Engineer: The target is putative ABC transporter arginine-binding protein 2 from Escherichia coli.

Target sequence: AETIRFATEASYPPFESIDANNQIVGFDVDLAQALCKEIDATCTFSNQAFDSLIPSLKFRRVEAVMAGMDITPEREKQVLFTTPYYDNSALFVGQQGKYTSVDQLKGKKVGVQNGTTHQKFIMDKHPEITTVPYDSYQNAKLDLQNGRIDGVFGDTAVVTEWLKDNPKLAAVGDKVTDKDYFGTGLGIAVRQGNTELQQKLNTALEKVKKDGTYETIYNKWFQK

Starting minibinder: SYEGMSVEDAIIAGIADYRARYSHDDPAQIERFFRAVFREAGLPDVSDERVAEAVELLRLPLH

Computed backbone of the complex, before any changes:
């Protein structure tokens, strides 16, 4: 059987994270396993820094990357993506009851992960907001919870996960879908020119969307 | 330590290490960092093209 080595960055729930048994779990993992079953492939996952995922792919250390990764033109210069498997968006969150619209964040401190499209979006579209860069969204979440910053802007799925366990946090305004910054959704990356694997994954993705497997996996990770 | 790494492995490891240590994307600093990485790996003759490749790969936007 064919072997497909996936790389991911397992600090990004609900897409991927490390469970109590030190196993990589999440929406991306369950979906990848379902796709591999359709392809009749043996699939493995390894955890590494997000920034090193595309280099690892290009240098043939792995066959695929699946890590909550937006399809963007800049990344498409380096790798080939499947069709989107998740419609991504971004969302501001803040303290419950303090802010109901993004306009109210004028002059306020909003955390973003450094080097992200979220950071660039605020700098370009909301220069009146003071961005505070963080190494990780976990650290931004902690500062939001303790009141050191007024909000956080990140992937809707990630920050919405926080709201489940943090009743003192709430969404600020509506989700943001600007495709110039957030691409056309999340994709699985393969090496440039590997159209065979891309097509196998695309065909498998179409099948799991039609037979109810995708919905089952989606409900497992995103339904409350 | 980068000692004994191939150019490719040094680039992969260097990108991860840079992001763990620094939060800014100054191209000149990134270039100096990778030249030091390659020197520590025992690869003093790595071409300017490969250094530029490392810089470009590191500067790709996160998520």
């Amino acid at each position: 059987a064919e072997t497909i080595r996936f790389a991911t960055e397992a600090s990004y729930p609900p897409f991927e994270s490390i469970d109590a048994n030190n196993q990589i779990v999440g929406f991306d993992v369950d979906l990848a396993q379902a796709l591999c079953k359709e392809i009749d492939a043996t699939c493995t996952f390894s955890n590494q820094a997000f920034d090193s995922l595309i280099p690892s792919l290009k240098f043939r250390r792995v066959e695929a990357v699946m890590a909550g990764m937006d399809i963007t033109p800049e990344r498409e210069k380096q790798v080939l993506f499947t069709t989107p498997y998740y419609d991504n968006s971004a969302l501001f969150v803040g303290q419950q009851g303090k802010y109901t619209s993004v306009d109210q964040l004028k002059g306020k401190k909003v955390g973003v992960q450094n080097g992200t499209t979220h950071q660039k979006f605020i700098m370009d579209k909301h220069p009146e907001i003071t961005t505070v860069p963080y190494d990780s969204y976990q650290n931004a979440k902690l500062d939001l919870q303790n009141g050191r910053i007024d909000g956080v802007f990140g992937d809707t799925a990630v920050v919405t996960e926080w709201l489940k366990d943090n009743p003192k946090l709430a969404a600020v305004g509506d989700k943001v879908t600007d495709k110039d910054y957030f691409g056309t959704g999340l994709g699985i990356a393969v090496r440039q020119g590997n159209t065979e694997l891309q097509q196998k994954l695309n065909t498998a993705l179409e099948k799991v969307k039609k037979d109810g497997t995708y919905e089952t996996i989606y409900n497992k990770w995103f339904q409350k | 330590s980068y000692e004994g790494m191939s150019v490719e492995d040094a680039i992969i490891a260097g990108i991860a290490d840079y992001r763990a240590r620094y939060s800014h994307d100054d191209p000149a600093q990134i270039e100096r960092f990778f030249r030091a990485v390659f020197r520590e790996a025992g690869l003093p003759d790595v071409s300017d093209e490969r250094v530029a490749e490392a810089v470009e790969l590191l500067r790709l936007p996160l998520h």

Analyst: Every structure and binding outcome here is predicted rather than measured.

Engineer: The binder's Arg19 forms a salt bridge with target Asp51, and its Glu53 rests on target Phe59. Does histidine in place of Arg19, with phenylalanine in place of Glu53, improve binding?

Analyst: No, predicted binding is worse, so the starting design remains the baseline. Neither new residue can be placed reliably. Losing the charge pair may matter, but the swaps cannot be judged separately.

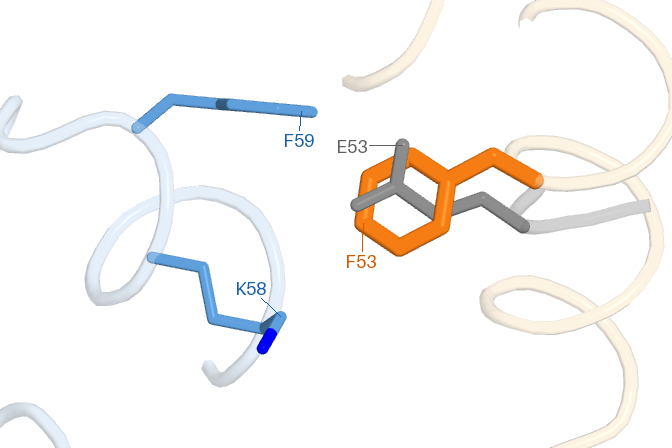
Phenylalanine (orange) in place of binder Glu53 (gray), with target Lys58 and Phe59 in blue. Only one of the repeated predictions is pictured each time, with dashes for its possible hydrogen bonds; the text goes by what most predictions agree on, which may be fewer bonds.

Engineer: Binder Leu62 touches target Asp51 and shares a backbone hydrogen bond with Gly115. True or false: tyrosine in its place strengthens binding.

Analyst: False; modelled binding is essentially unchanged, and leucine stays. Tyrosine keeps that bond, adds others to target Glu9, Gln113 and Thr117, and packs against Phe50, but leaves Asp51. Stripping water from these polar groups may offset the gains.

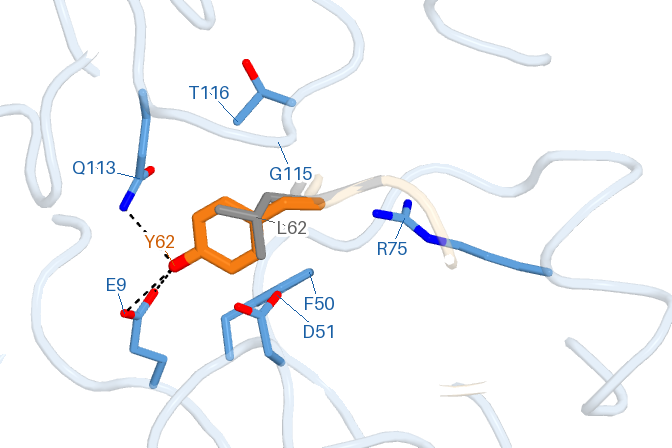
Tyrosine in place of binder Leu62, with target Glu9, Phe50, Gln113 and Gly115.

Engineer: With arginine in place of that same Leu62, does the binder hold on more or less avidly?

Analyst: More avidly, the prediction suggests, and this becomes the baseline. Arg62 forms a salt bridge with target Asp51, whose negative charge plausibly suits arginine better than leucine. Binder Ser6 also gains a hydrogen bond to target Arg61.

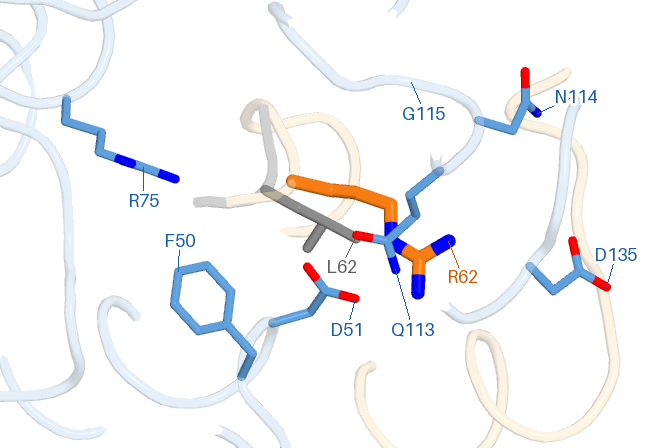
Arginine in place of binder Leu62, with target Asp51, Gln113 and Gly115.

Engineer: Binder Glu8 lies against target Phe59. What does tryptophan in its place do to affinity?

Analyst: It lowers predicted affinity and is dropped. The ring covers target Pro55, Ser56, Phe59 and Arg61, but binder Ser6 and Asp9 lose their bonds to Arg61. Perhaps so bulky a ring fits too awkwardly to repay that loss.

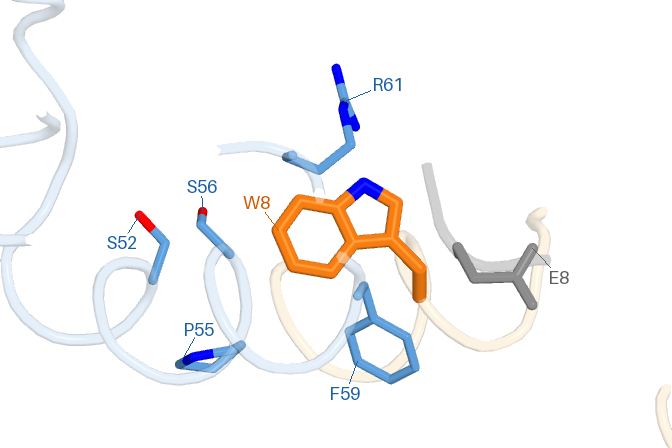
Tryptophan in place of binder Glu8, with target Pro55, Ser56, Phe59 and Arg61.

Engineer: Leu60, in the binder's tail, nestles against target Ile54, Glu74 and Gln78. Rate phenylalanine in its place: helps, hurts or neutral?

Analyst: It hurts predicted binding, so leucine stays. Phenylalanine keeps those neighbours and adds target Arg75, but binder Glu56 loses target Gln78, and binder Leu57 loses target Lys58. The larger ring may dislodge the adjoining helix.

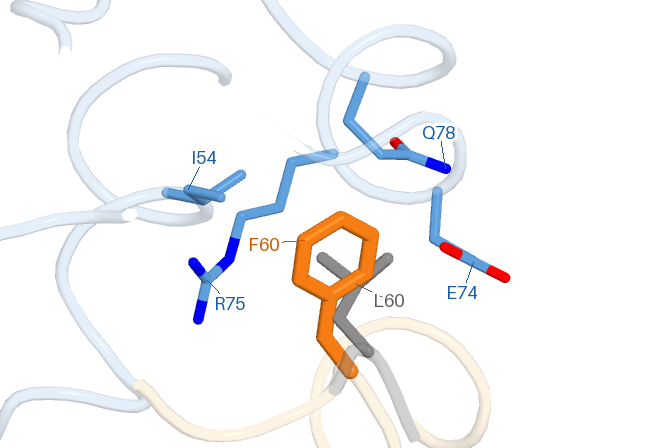
Phenylalanine in place of binder Leu60, with target Ile54, Glu74, Arg75 and Gln78.

Engineer: Ile15, on the binder's first helix, contacts target Asp51 and Pro55. Does glutamine in its place make binding better?

Analyst: No, computed binding stays about the same, and the baseline stands. Glutamine touches both residues plus target Ser52. This partly polar patch seems to accept either side chain.

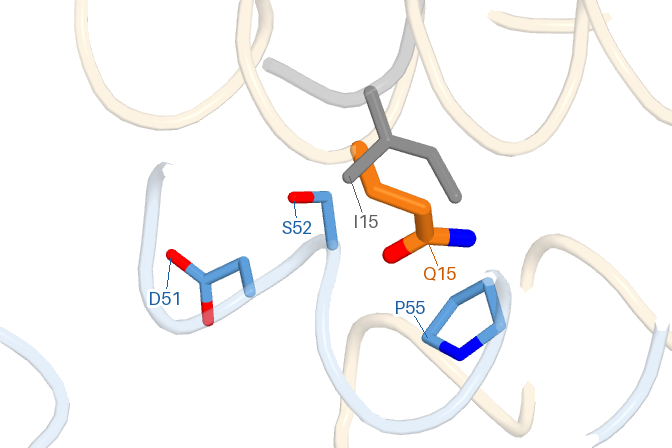
Glutamine in place of binder Ile15, with target Asp51, Ser52 and Pro55.

Engineer: Leu57, on the binder's third helix, sits against target Pro55, Lys58 and Phe59. True or false: threonine in its place strengthens binding.

Analyst: False; predicted binding gets far weaker, so leucine stays. Threonine reaches only Pro55, and binder Leu60 comes away from target Ile54. Threonine branches close to the backbone, which helices tolerate poorly, and that may matter more than its shorter reach.

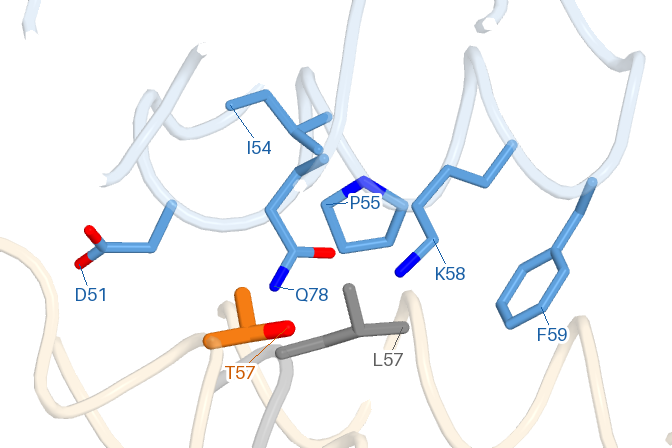
Threonine in place of binder Leu57, with target Ile54, Pro55, Lys58 and Phe59.

Engineer: Next door, binder Glu56 hydrogen-bonds to target Gln78. With serine in its place, is binding more or less avid?

Analyst: Less avid, going by the prediction, and the swap is dropped. Serine only grazes Gln78, probably because it is too short to maintain the bond.

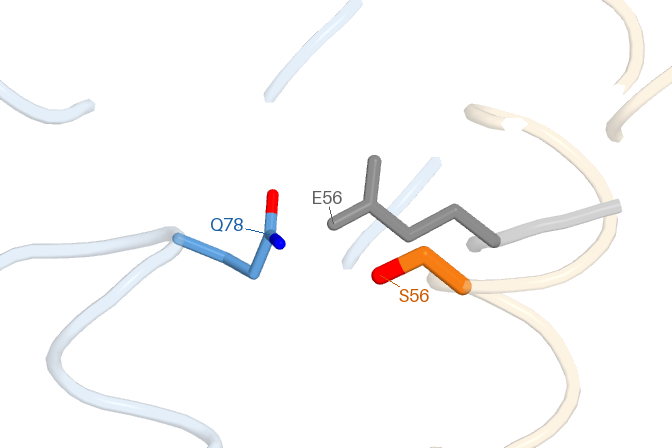
Serine in place of binder Glu56, with target Gln78.

Engineer: Binder Asp9 pairs with target Arg61, while binder Leu57 meets target Pro55, Lys58 and Phe59. What do glutamate in place of Asp9 and phenylalanine in place of Leu57 do to affinity?

Analyst: They lower modelled affinity slightly, so neither is kept. Phenylalanine adds target Ile54, but the new glutamate hardly meets Arg61, and binder Glu56 ends up near target Glu74. The lost salt bridge or that repulsion could contribute; this round isolates neither swap.

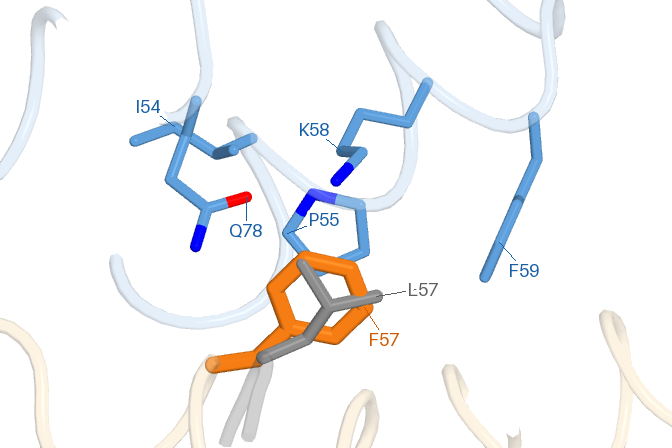
Phenylalanine in place of binder Leu57, with target Ile54, Pro55, Lys58 and Phe59.

Engineer: On that same patch, does serine in place of binder Leu57 help, hurt or come out neutral?

Analyst: Neutral in the prediction, leaving the baseline as it is. Serine merely brushes target Asp51 and Pro55, so leucine's packing appears dispensable. The contacts don't explain why serine fares so much better than threonine, though its lack of branching might.

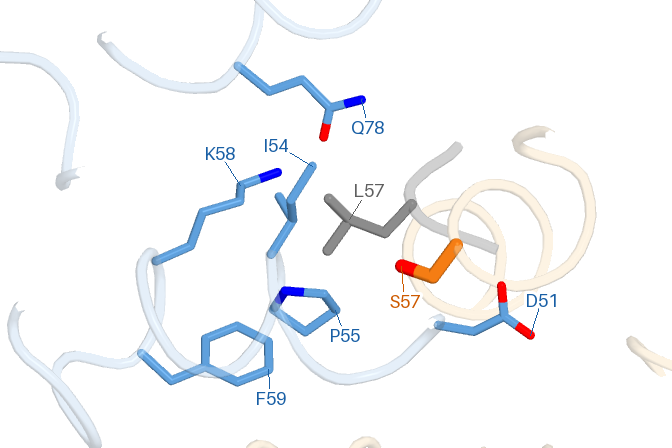
Serine in place of binder Leu57, with target Asp51, Pro55, Lys58 and Phe59.

Engineer: Binder Glu8 still touches just target Phe59. Does phenylalanine in its place improve binding?

Analyst: Yes, predicted binding goes up slightly, giving a new baseline. The ring meets target Pro55, Ser56, Phe59 and Arg61, while binder Val7 and Arg50 also settle onto Phe59. The polar bonds to Arg61 are lost, as with tryptophan, but the smaller ring may let its neighbours pack better.

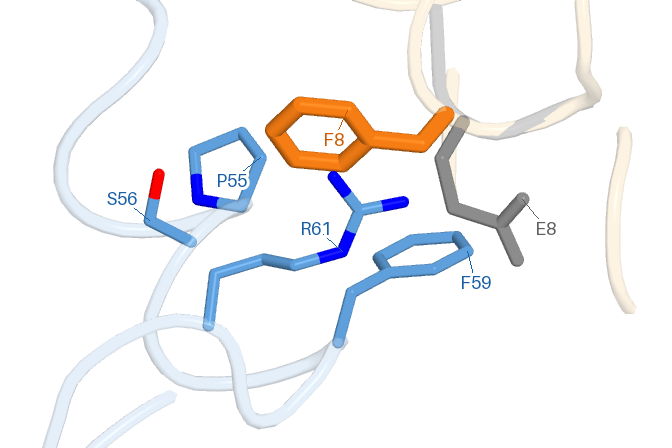
Phenylalanine in place of binder Glu8, with the old binder overlaid on the new pose beside target Pro55, Ser56, Phe59 and Arg61.

Engineer: The binder's loop residue Asp25 has no lasting target contact. Its His63 hydrogen-bonds to target Glu9 and leans on target Tyr12 and Phe50. True or false: asparagine in place of Asp25, with arginine in place of His63, strengthens binding.

Analyst: True, computed binding improves, and both enter the baseline. Arg63 keeps the aromatic contacts, forms a salt bridge with target Glu9 and hydrogen-bonds to the backbone of target Ala67, while its own backbone bonds to target Arg75. Binder Arg62 loses its salt bridge. A flat, positive group beside an acid and aromatic rings is a plausible source of the gain, although this round cannot separate the swaps.

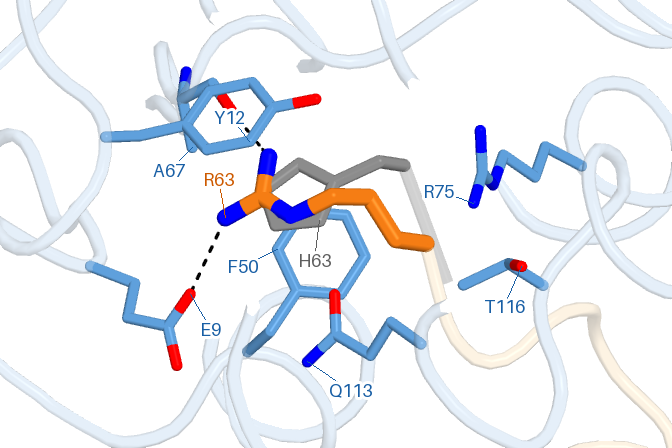
Arginine in place of binder His63, with target Glu9, Tyr12, Phe50, Ala67 and Arg75.

Engineer: Binder Pro61 rests on target Thr117. With tyrosine in its place, does the binder attach more or less avidly?

Analyst: Far less avidly, as modelled, so proline stays. Tyrosine touches target Thr116, Thr117 and Lys120, but binder Leu60 loses target Ile54 and Arg75. Proline's rigidity may hold the tail in a shape that seats its neighbours.

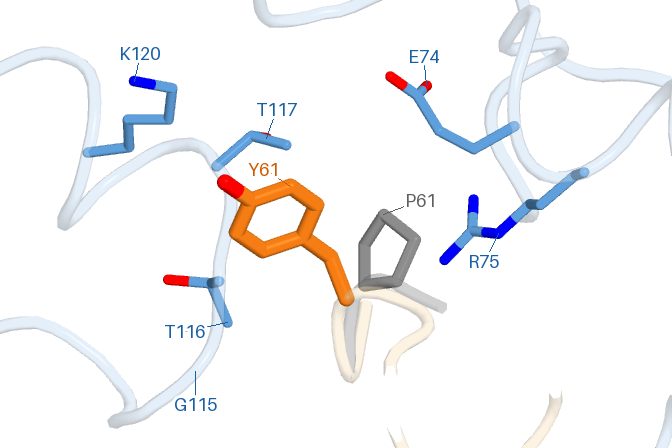
Tyrosine in place of binder Pro61, with target Arg75, Thr116, Thr117 and Lys120.

Engineer: Arg50, on the binder's third helix, lies against target Phe59. What does phenylalanine in its place do to affinity?

Analyst: It lowers expected affinity and is not kept. The ring still touches Phe59, and binder Arg62 even regains its salt bridge with target Asp51, so the contacts leave the decline unexplained.

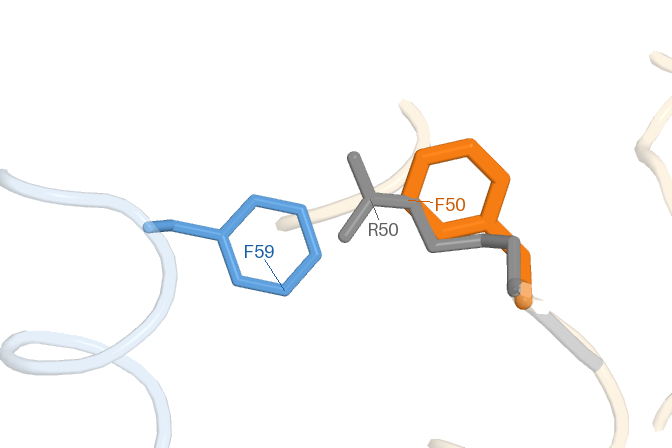
Phenylalanine in place of binder Arg50, with target Phe59.

Engineer: Ile12, on the binder's first helix, contacts target Ser52 and Pro55. How does tyrosine in its place rate: helpful, harmful or neutral?

Analyst: Very harmful to predicted binding, so isoleucine stays. Tyrosine trades target Pro55 for Ala49, while binder Phe8 loses target Ser56 and binder Ile15 loses target Asp51. The long ring probably disturbs how the helix sits.

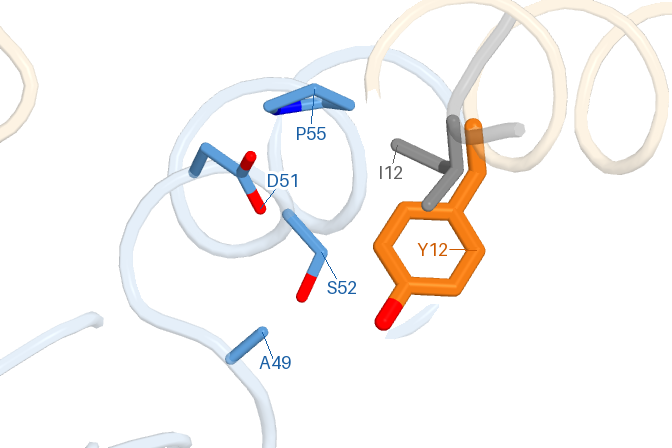
Tyrosine in place of binder Ile12, with target Ala49, Asp51, Ser52 and Pro55.

Engineer: Binder Arg19 pairs with target Asp51, and binder Arg63 with target Glu9 beside Tyr12 and Phe50. Does histidine in place of Arg19, with leucine in place of Arg63, make binding better?

Analyst: No, modelled binding is far worse, and both arginines stay. Histidine scarcely reaches Asp51. Leucine touches target Phe50, Gln113 and Thr116 but gives up Glu9, Tyr12 and Ala67. Losing both salt bridges is a likely cause, with each swap's share unknown.

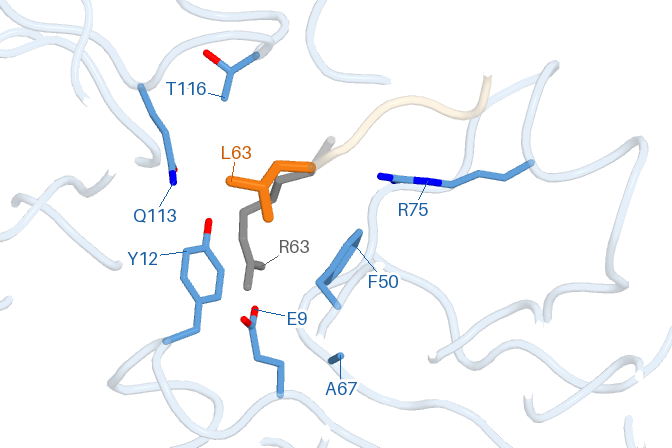
Leucine in place of binder Arg63, with target Glu9, Tyr12, Phe50, Gln113 and Thr116.

Engineer: Binder Phe8 covers target Pro55, Ser56, Phe59 and Arg61. True or false: glutamate back in its place strengthens binding.

Analyst: False; predicted binding is essentially unchanged, and Phe8 stays. Glutamate touches only Phe59, and binder Arg19 loses its salt bridge, but binder Ser6 and Asp9 recover their bonds to target Arg61. Polar bonding and ring packing seem to be nearly even alternatives here.

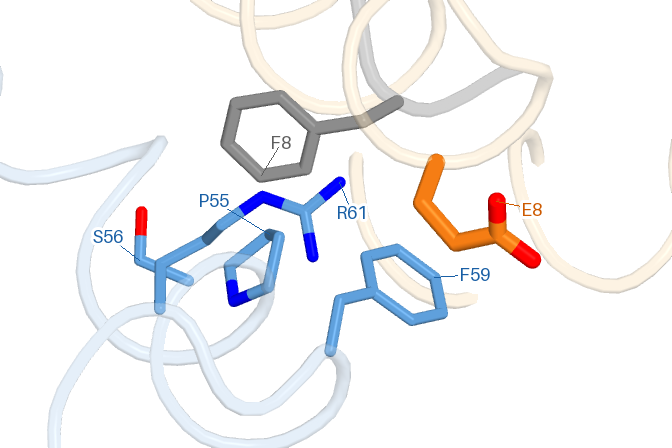
Glutamate in place of binder Phe8, with target Pro55, Ser56, Phe59 and Arg61.

Engineer: Which design comes out best overall?

Analyst: The one carrying Phe8, Asn25, Arg62 and Arg63. It is predicted to bind far better than the starting design, with a confidently modelled interface.

Its sequence: SYEGMSVFDAIIAGIADYRARYSHNDPAQIERFFRAVFREAGLPDVSDERVAEAVELLRLPRR

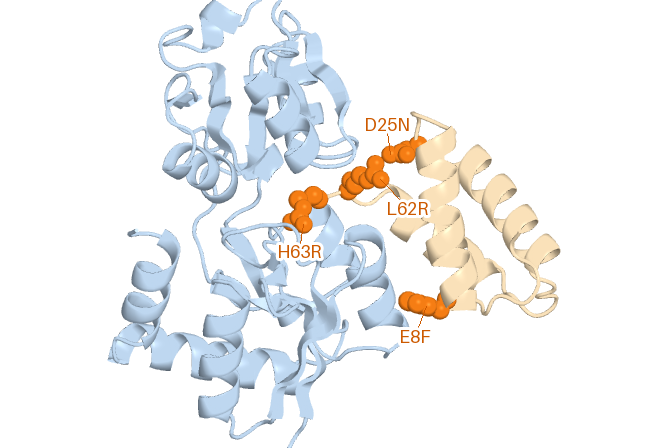
The final complex, with the target pale blue, the binder pale orange and side chains that differ from the start as orange spheres.

Engineer: What does this target want from a binder?

Analyst: The predictions favor a tail ending in two arginines. Binder Arg63 matches the acidic, aromatic site formed by target Glu9, Tyr12 and Phe50, though it is never changed alone. Arg62 improves predicted binding by itself, but ends up against target Gly115 without its salt bridge. Just before them, Leu60 and Pro61 are preferred to aromatic replacements.

Along the binder's helices, the predictions favor a compact hydrophobic residue, Ile12, against target Pro55, and glutamate over serine at position 56. They also support keeping Arg50 against target Phe59 and, on evidence from paired swaps only, Arg19 opposite target Asp51. Binder position 8 accepts phenylalanine or glutamate, 15 isoleucine or glutamine, and 57 leucine or serine.

The swaps to avoid are threonine at 57, tryptophan at 8, tyrosine at 12 or 61, and phenylalanine at 50 or 60. Several of those rings touch more of the target yet weaken predicted binding, so judge a swap by what its neighbours lose as well as by what it gains.